The target, a NIPSNAP domain-containing protein from Pseudomonadota: MTTYEMRIYTLKSAEAATAYRKIWIKHIESLKAFGIVTHGVFAVASDPAKVVALVDYPEGVDPKAASDRYMASDLFKADMAGFDFAWLSSVETILLNPETFSPLR

The starting design, a minibinder of 93 residues: VEEAIRRLFPGAPGLAREVVRELREFARVFREEGRELIRNAEDDDVSAVEFLWVALAYAESLERRSGGADRRAARRFVRFFERALDRYRRLLQ

The two are predicted to dock like this:
């Protein structure tokens, strides 16, 4: 069974959130090298300082360990060029198990 | 704060101890930014590498914005977090 994760990023400003969504253009590709598939990247309509990404992980992979390996990688470092991590206020993560009737499963 | 850092680095207790010491000193010198970093470390959803990237960015921003003794202190924290990040990256390989 594929494990999904909703990642909710809060940035310091709407401008920082816009910059971070552009980074996700690169993350969509670089995450594939780690077997992590991006299913969506969203602006939050009611809060322009938030970005949401929906990803999945290979079976048997601990999401936190996979995130560390990815964020420690040269691919991640290259993606983040020009982005200031001080713009990041928080990250919330929610693990999701898809229902058998879900379009994403 | 010490328990939160220990949880972030369970396979690297020596590094965790160094990070606790430096984060406390960081918070002593840069109170507001230190408080924010401690809050970040105590977030259950943050990862170790993410925390180190954020801490490094805070120190770099402070180095650019500060002068005199504060700039020198910020530069020392930049060097520490750079080395901590490199050290932890090698452990993950």
């Amino acid at each position: 069974m594929t494990t999904y994760e909703m990642r909710i990023y809060t940035l310091k400003s709407a401008e920082a959130a816009t910059a971070y969504r552009k980074i996700w253009i690169k993350h969509i590709e670089s995450l594939k090298a780690f077997g992590i598939v991006t299913h969506g990247v969203f602006a939050v309509a009611s809060d322009p300082a938030k970005v949401v990404a929906l990803v999945d992980y290979p079976e048997g992979v601990d999401p936190k360990a996979a995130s560390d390996r990815y964020m420690a990688s040269d691919l991640f470092k290259a993606d983040m060029a020009g982005f200031d991590f001080a713009w990041l206020s928080s990250v919330e993560t929610i693990l999701l198990n898809p229902e058998t009737f879900s379009p994403l499963r | 704060v010490e328990e939160a850092i220990r949880r972030l680095f369970p396979g690297a207790p020596g590094l965790a101890r160094e990070v606790v010491r430096e984060l406390r000193e960081f918070a002593r010198v840069f109170r507001e930014e230190g408080r924010e970093l401690i809050r970040n470390a105590e977030d259950d959803d943050v990862s170790a590498v993410e925390f180190l990237w954020v801490a490094l960015a805070y120190a770099e921003s402070l180095e650019r914005r500060s002068g005199g003794a504060d700039r020198r202190a910020a530069r020392r924290f930049v060097r520490f977090f750079e080395r901590a990040l490199d050290r932890y990256r090698r452990l993950l390989q």

The site combined a helical surface of the target, running from Lys64 to Ala86, with a strand from Ser89 to Thr93 and the nearby Arg7, Tyr9 and Lys12. The binder's fourth helix laid Val49, Trp53, Val54 and Ala57 against the helical surface, while Asp45, in the preceding loop, met the strand. The structures and binding outcomes described here were all computed rather than measured.

Each step made one or more replacements in the working design, meaning the best design so far, and was judged against it.

## Step 1: D43H

The D43H variant was predicted to bind the target far better. Asp43, in the binder's third helix, had only grazed target Ser90 and Val91, and histidine made no lasting contact. The adjoining binder loop, however, traded some hydrogen bonds for a new fit: Asp44 packed against target Ser90, Val46 against target Val91, and Asp45 paired its backbone with that valine's. The benefit therefore seemed indirect. D43H entered the working design.

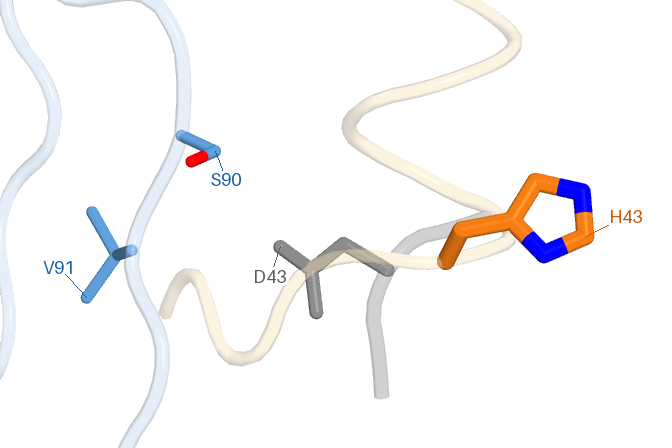
D43H beside target Ser90 and Val91, with the old side chain gray, the new one orange and target residues blue. The close-ups each come from a single predicted structure, whose polar contacts are dashed; the discussion ignores those that don't recur across predictions.

## Step 2: E36V

After E36V, the computed affinity was lower. Glu36, in the binder's third helix, had formed a salt bridge with target Lys12. The short, uncharged valine found no steady partner, which probably explained the loss. Glu36 stayed.

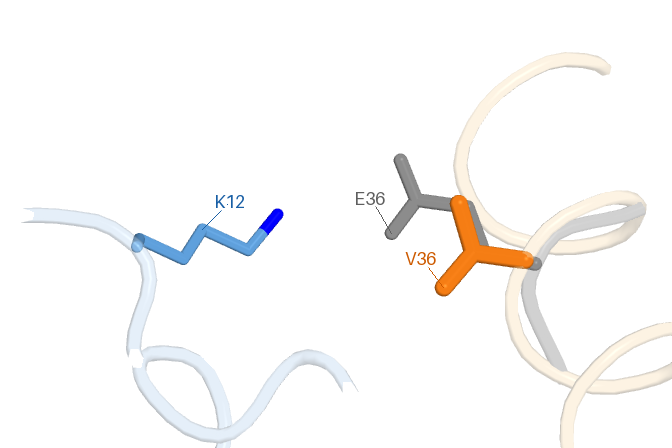
E36V near target Lys12.

## Step 3: D44L+A48R+R64Y

The short version for D44L+A48R+R64Y: much worse predicted binding. Leu44 still lay against target Ser90, and Arg48 gained a salt bridge to target Asp68 in place of a backbone hydrogen bond. Tyr64 gave up the bridge to target Asp84, and binder Asp45 lost its bond to the backbone of target Thr93. No single replacement could be blamed, and none was kept.

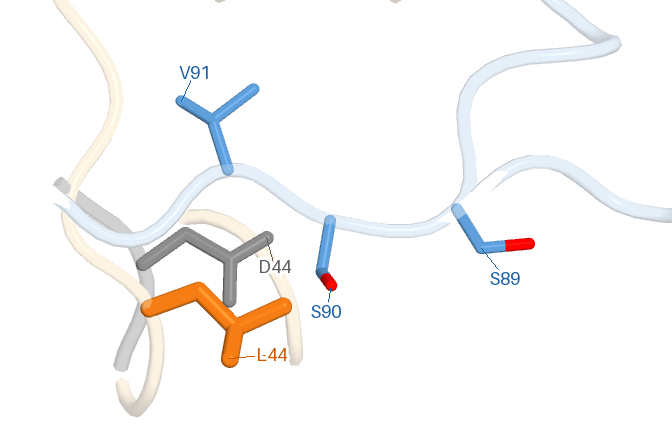
D44L with target Ser89, Ser90 and Val91.

## Step 4: D45G

The D45G variant was expected to bind less well. Glycine preserved the loop's backbone pairing with target Val91, but lost the packing against target Glu92 and Thr93 and the hydrogen bond to the latter's backbone. Backbone pairing alone seemed insufficient, and Asp45 remained.

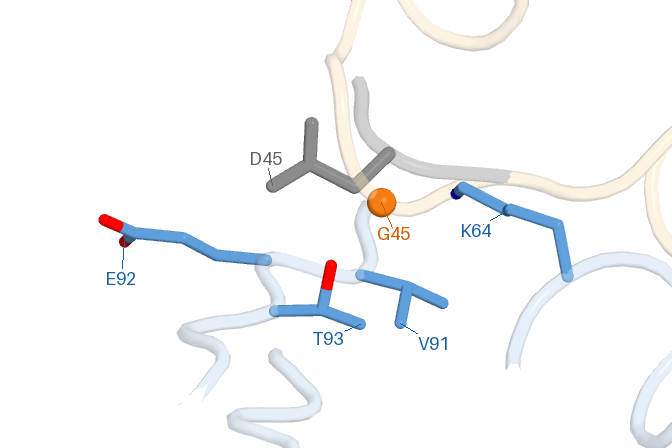
D45G among target Lys64, Val91, Glu92 and Thr93.

## Step 5: A48Y+V49I+Y58I

After A48Y+V49I+Y58I, the modelled affinity was far lower. Binder positions 48 and 49, at the start of the fourth helix, both lost their backbone hydrogen bonds to target Asp68, perhaps because larger side chains disturbed its approach. Ile58 still touched target Ala86 but had no hydroxyl to offer target Lys12. The set was discarded.

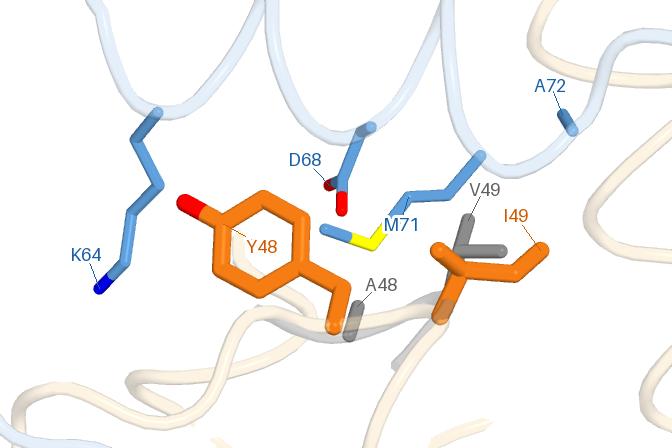
V49I and A48Y with target Lys64, Asp68, Met71 and Ala72.

## Step 6: V54S

For V54S, the prediction was weaker binding. Val54, in the binder's fourth helix, had rested against target Phe85, which serine scarcely reached. A small polar group was presumably a poorer neighbour for the aromatic ring, and valine was retained.

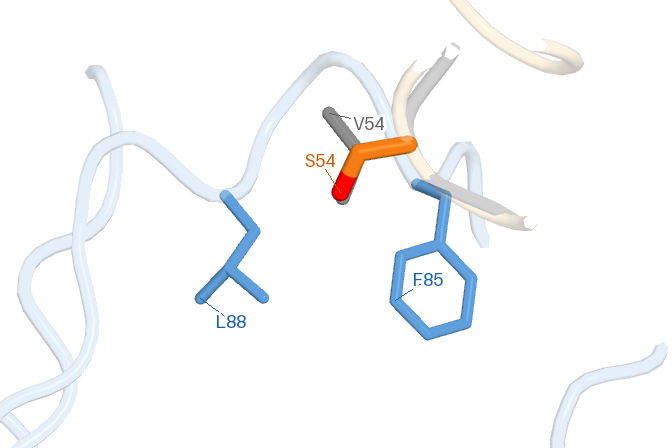
V54S beside target Phe85 and Leu88.

## Step 7: V46M+V49I+A57I

The V46M+V49I+A57I variant was predicted to bind far worse. Met46 added contact with target Leu88, and Ile57 kept alanine's partners. Yet Ile49 again lacked the backbone bond to target Asp68, binder Trp53 lost its bond to the backbone of target Met71, and binder Arg64 parted from target Asp84. The added bulk may have shifted the helix. The working design was unchanged.

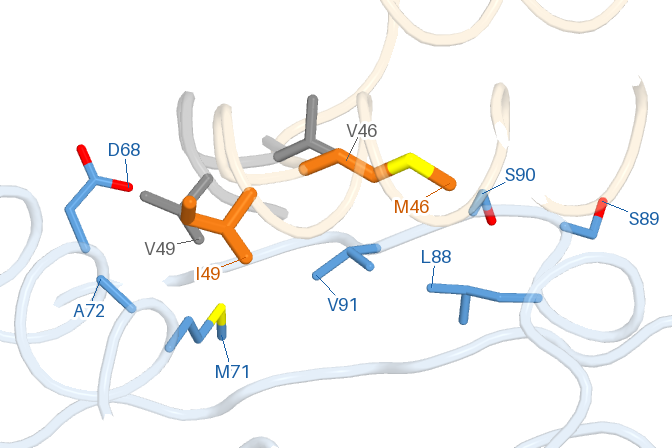
V49I and V46M with target Asp68, Met71, Ala72, Leu88 and Val91.

## Step 8: A57E+R64F+R89K

After A57E+R64F+R89K, the computed affinity fell sharply. Glu57 put a negative charge near target Asp84 just as Phe64 removed the salt bridge to it. Lys89, in the binder's fifth helix, did not reproduce arginine's bonds to target Ala72 and Asp74. The combination plausibly suited this acidic surface poorly, and it was dropped.

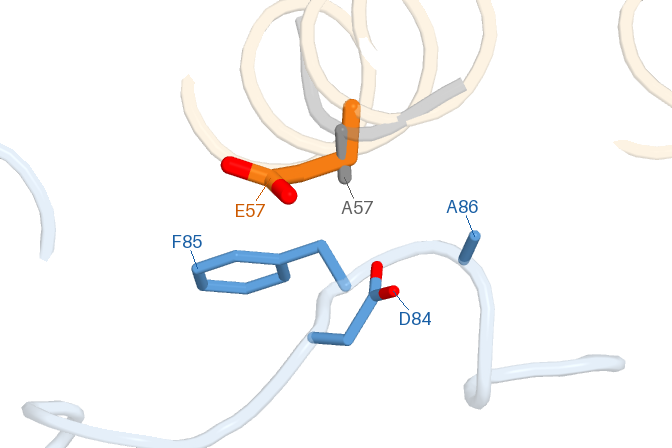
A57E near target Asp84, Phe85 and Ala86.

## Step 9: E36P+R39K+E50W

The short version for E36P+R39K+E50W: far weaker binding was expected. Trp50 spread across target Tyr9, Met71, Leu88 and Val91 but forfeited glutamate's salt bridge to target Arg7. Pro36 lost the bridge to target Lys12 and may have strained its own helix, while Lys39 held no stable contact. The wider packing apparently did not compensate, and nothing was carried forward.

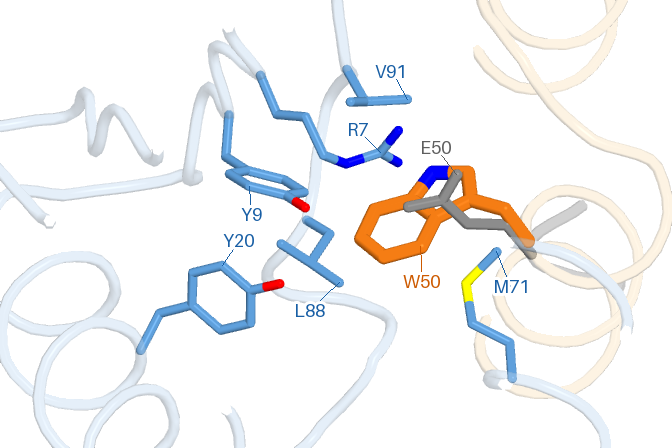
E50W among target Arg7, Tyr9, Met71, Leu88 and Val91.

## Step 10: R39L+E50D

The R39L+E50D variant bound far worse in the prediction. Binder Arg39 had brushed target Ser89, and Glu50 had reached target Arg7 and Met71. The variant could not be placed reliably on the target, so there were no new contacts to explain the result. It was set aside.

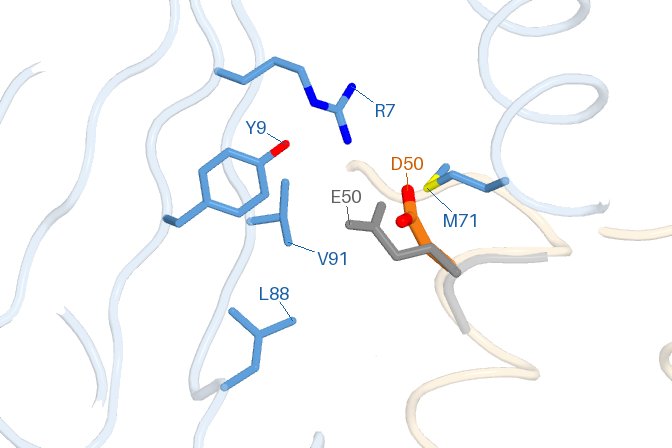
E50D with target Arg7, Tyr9 and Met71.

## Step 11: D45N

After D45N, the modelled affinity was much lower. Asparagine hydrogen-bonded to target Thr93 but lost aspartate's other contacts, including the backbone pairing with target Val91. The two side chains are similar in size, so the carboxylate's charge or bonding pattern probably mattered. Asp45 was kept.

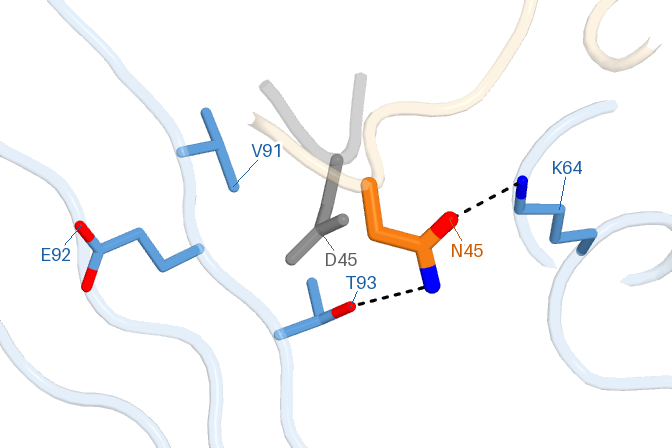
D45N beside target Lys64, Val91, Glu92 and Thr93.

## Step 12: D44S+S47V+A57G

For D44S+S47V+A57G, the prediction was better binding. In the binder's loop, Ser44 added a hydrogen bond to the backbone of target Val91, and Val47 exchanged a hydrogen bond with target Asp68 for packing against target Lys64, Ser67 and Asp68. Gly57 kept only faint contacts, and binder Val54 moved from target Phe85 to Leu88. A snugger loop was a plausible cause, though no replacement was tested alone. All three joined the working design.

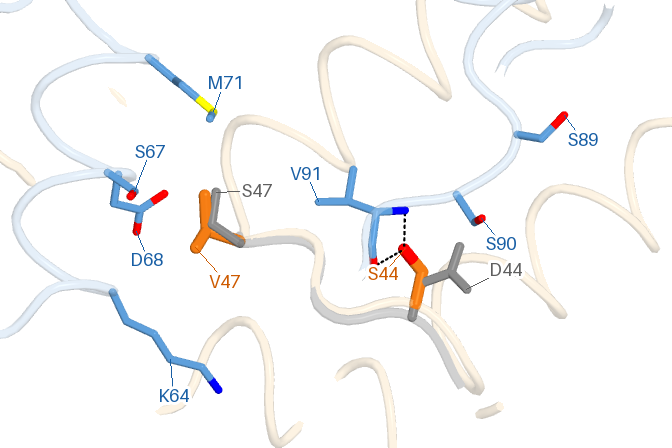
S47V and D44S with target Lys64, Ser67, Asp68, Ser90 and Val91.

## Step 13: Y58W

The Y58W variant was expected to bind more weakly. Tryptophan maintained the fourth helix's contact with target Ala86 but lost the hydrogen bond to target Lys12. This suggested that tyrosine's hydroxyl supplied something a larger ring could not. Tyr58 stayed.

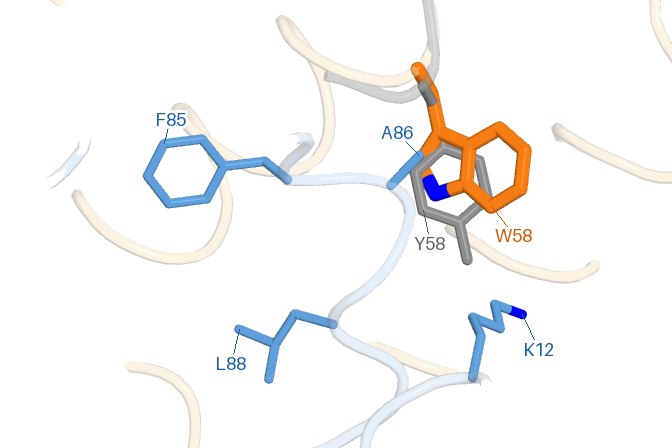
Y58W near target Lys12 and Ala86.

## Step 14: E36D+N40R+Y58E

After E36D+N40R+Y58E, the computed affinity dropped steeply. The shorter Asp36 hardly reached target Lys12, and Glu58 made no bond to it. Arg40 bonded to the backbone of target Ala86 and Leu88 but brought a positive charge close to the same lysine. Exchanging that residue's partners for a repelling neighbour was the likely cost, and the set was rejected.

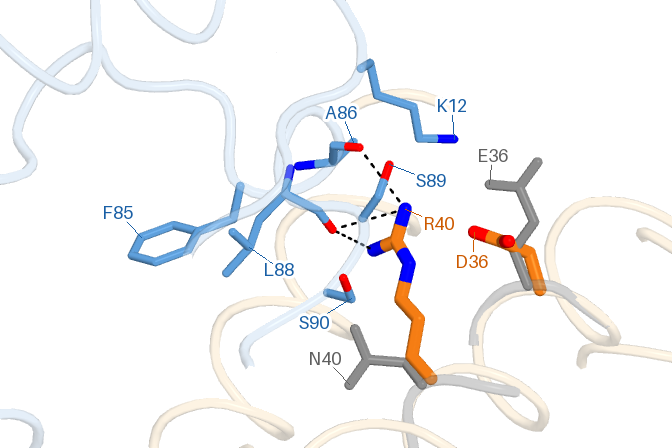
N40R and E36D with target Lys12, Ala86, Leu88 and Ser89.

## Step 15: S44T+V49Y+W53F

The short version for S44T+V49Y+W53F: much poorer predicted binding. Phe53 still met target Phe76 and Phe85, but it lost target Lys77 and lacked the indole NH needed to bond to the backbone of target Met71. Thr44 lost the bond to target Val91, whereas Tyr49 preserved valine's contacts. The individual effects were unresolved, and none of the three was adopted.

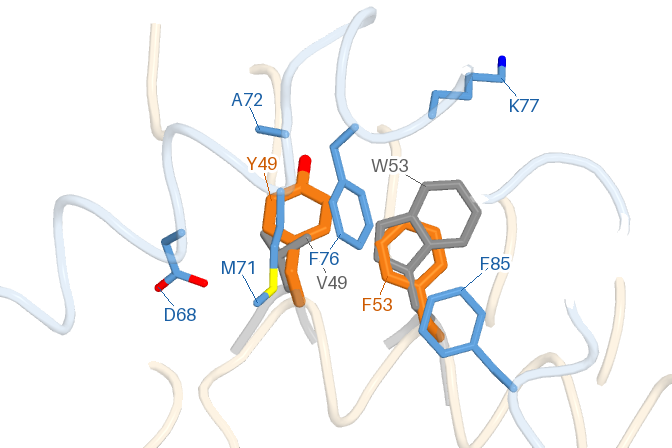
V49Y and W53F among target Asp68, Met71, Phe76, Lys77 and Phe85.

## Step 16: D45V+S61T+L92H

The D45V+S61T+L92H variant was modelled as binding far worse. Val45 kept the backbone pairing with target Val91 but let go of target Thr93, and binder Val47 lost target Lys64 and Ser67. Thr61 stayed peripheral, and His92 touched target Asp68 as leucine had. Earlier steps made the loss of Asp45 the leading suspect. The working design stood.

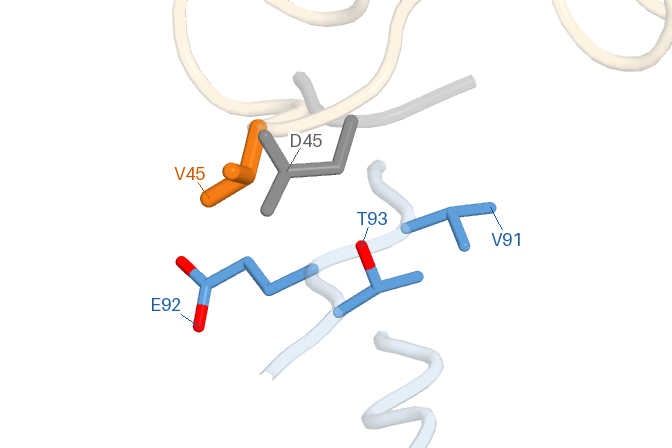
D45V beside target Val91, Glu92 and Thr93.

## Step 17: N40L+R89A

After N40L+R89A, the predicted affinity was higher. Leu40 gave up a hydrogen bond to the backbone of target Ser89, and Ala89 surrendered arginine's bonds to target Ala72 and Asp74. Removing a positive charge near target Lys77 may have helped, but the contacts, mostly losses, did not readily explain the gain. Both replacements were carried forward.

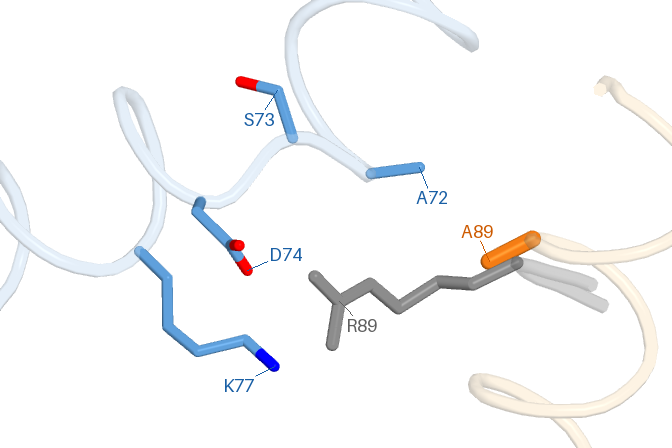
R89A with target Ala72, Ser73, Asp74 and Lys77.

## Step 18: S44L+Y58Q

For S44L+Y58Q, weaker binding was expected. Ser44 had by now only skimmed the target strand, and leucine found no lasting contact. Gln58 stayed against target Ala86 without bonding to target Lys12, a loss shared by the other replacements of Tyr58 and the likelier cause. Neither change was kept.

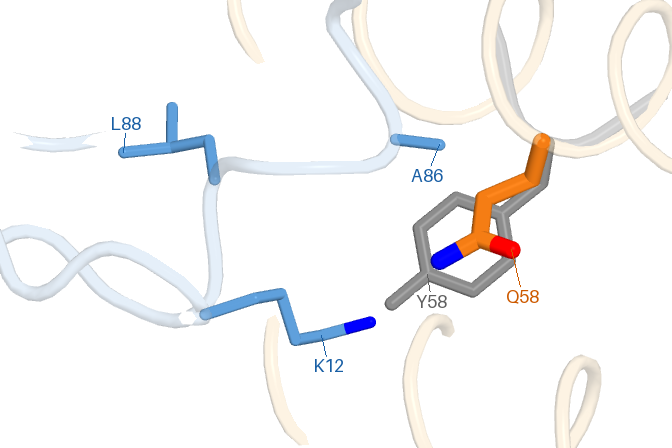
Y58Q near target Lys12, Ala86 and Leu88.

## Step 19: S44T+E50Q

The S44T+E50Q variant was predicted to bind about equally well. Gln50 lost the salt bridge to target Arg7 but packed against target Met71 and Leu88, while Thr44 settled against target Ser90. The bridge thus appeared dispensable, or was offset by the new packing. The working design was retained.

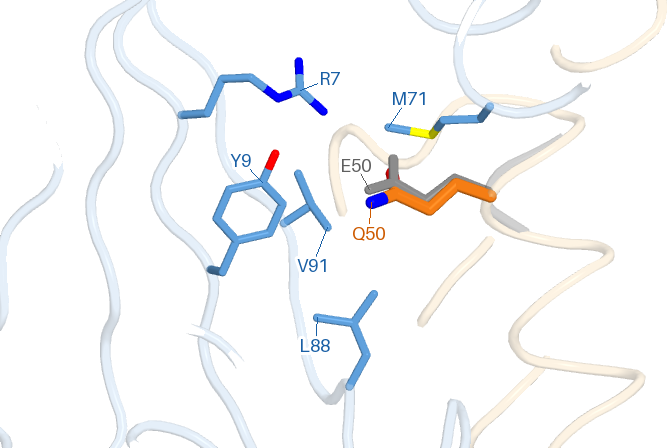
E50Q among target Arg7, Met71 and Leu88.

## The final design and its site

The best design overall came from step 17, carried N40L+D43H+D44S+S47V+A57G+R89A, and was predicted to bind far better than the start, with a confidently modelled interface.

Its sequence: VEEAIRRLFPGAPGLAREVVRELREFARVFREEGRELIRLAEHSDVVAVEFLWVALGYAESLERRSGGADRRAARRFVRFFERALDRYARLLQ

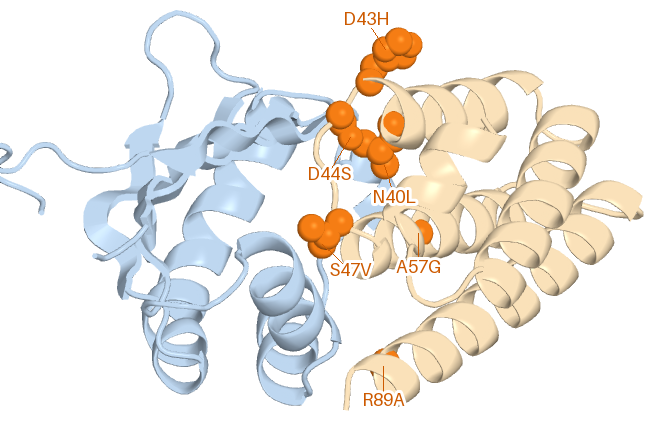
The final complex, with the target pale blue, the binder pale orange and side chains that differ from the start as orange spheres.

The predictions favored a binder loop fitted closely to the target strand, with aspartate at position 45 engaging target Val91 to Thr93 and histidine preferred to aspartate at 43. Valine at binder position 47, against the target helix, belonged to a favorable combination. In the fourth helix, the preferred designs kept the compact Ala48 and Val49, their backbone bonded to target Asp68, and Trp53, which combined aromatic packing with a bond to target Met71. Binder position 54 did better with nonpolar valine than with serine, and position 50 accepted glutamate or the similarly sized glutamine.

Target Lys12 was best served by both Glu36 and Tyr58 of the binder, each supported by a single replacement. The bridge from binder Arg64 to target Asp84 was absent in several poorer variants, though never tested alone. The predictions disfavored replacing binder Asp45 or depriving target Lys12 of a partner. On the weaker evidence of combined replacements, they also disfavored extra bulk at binder positions 48 to 50 and 57, and like charges beside target Lys12 or Asp84.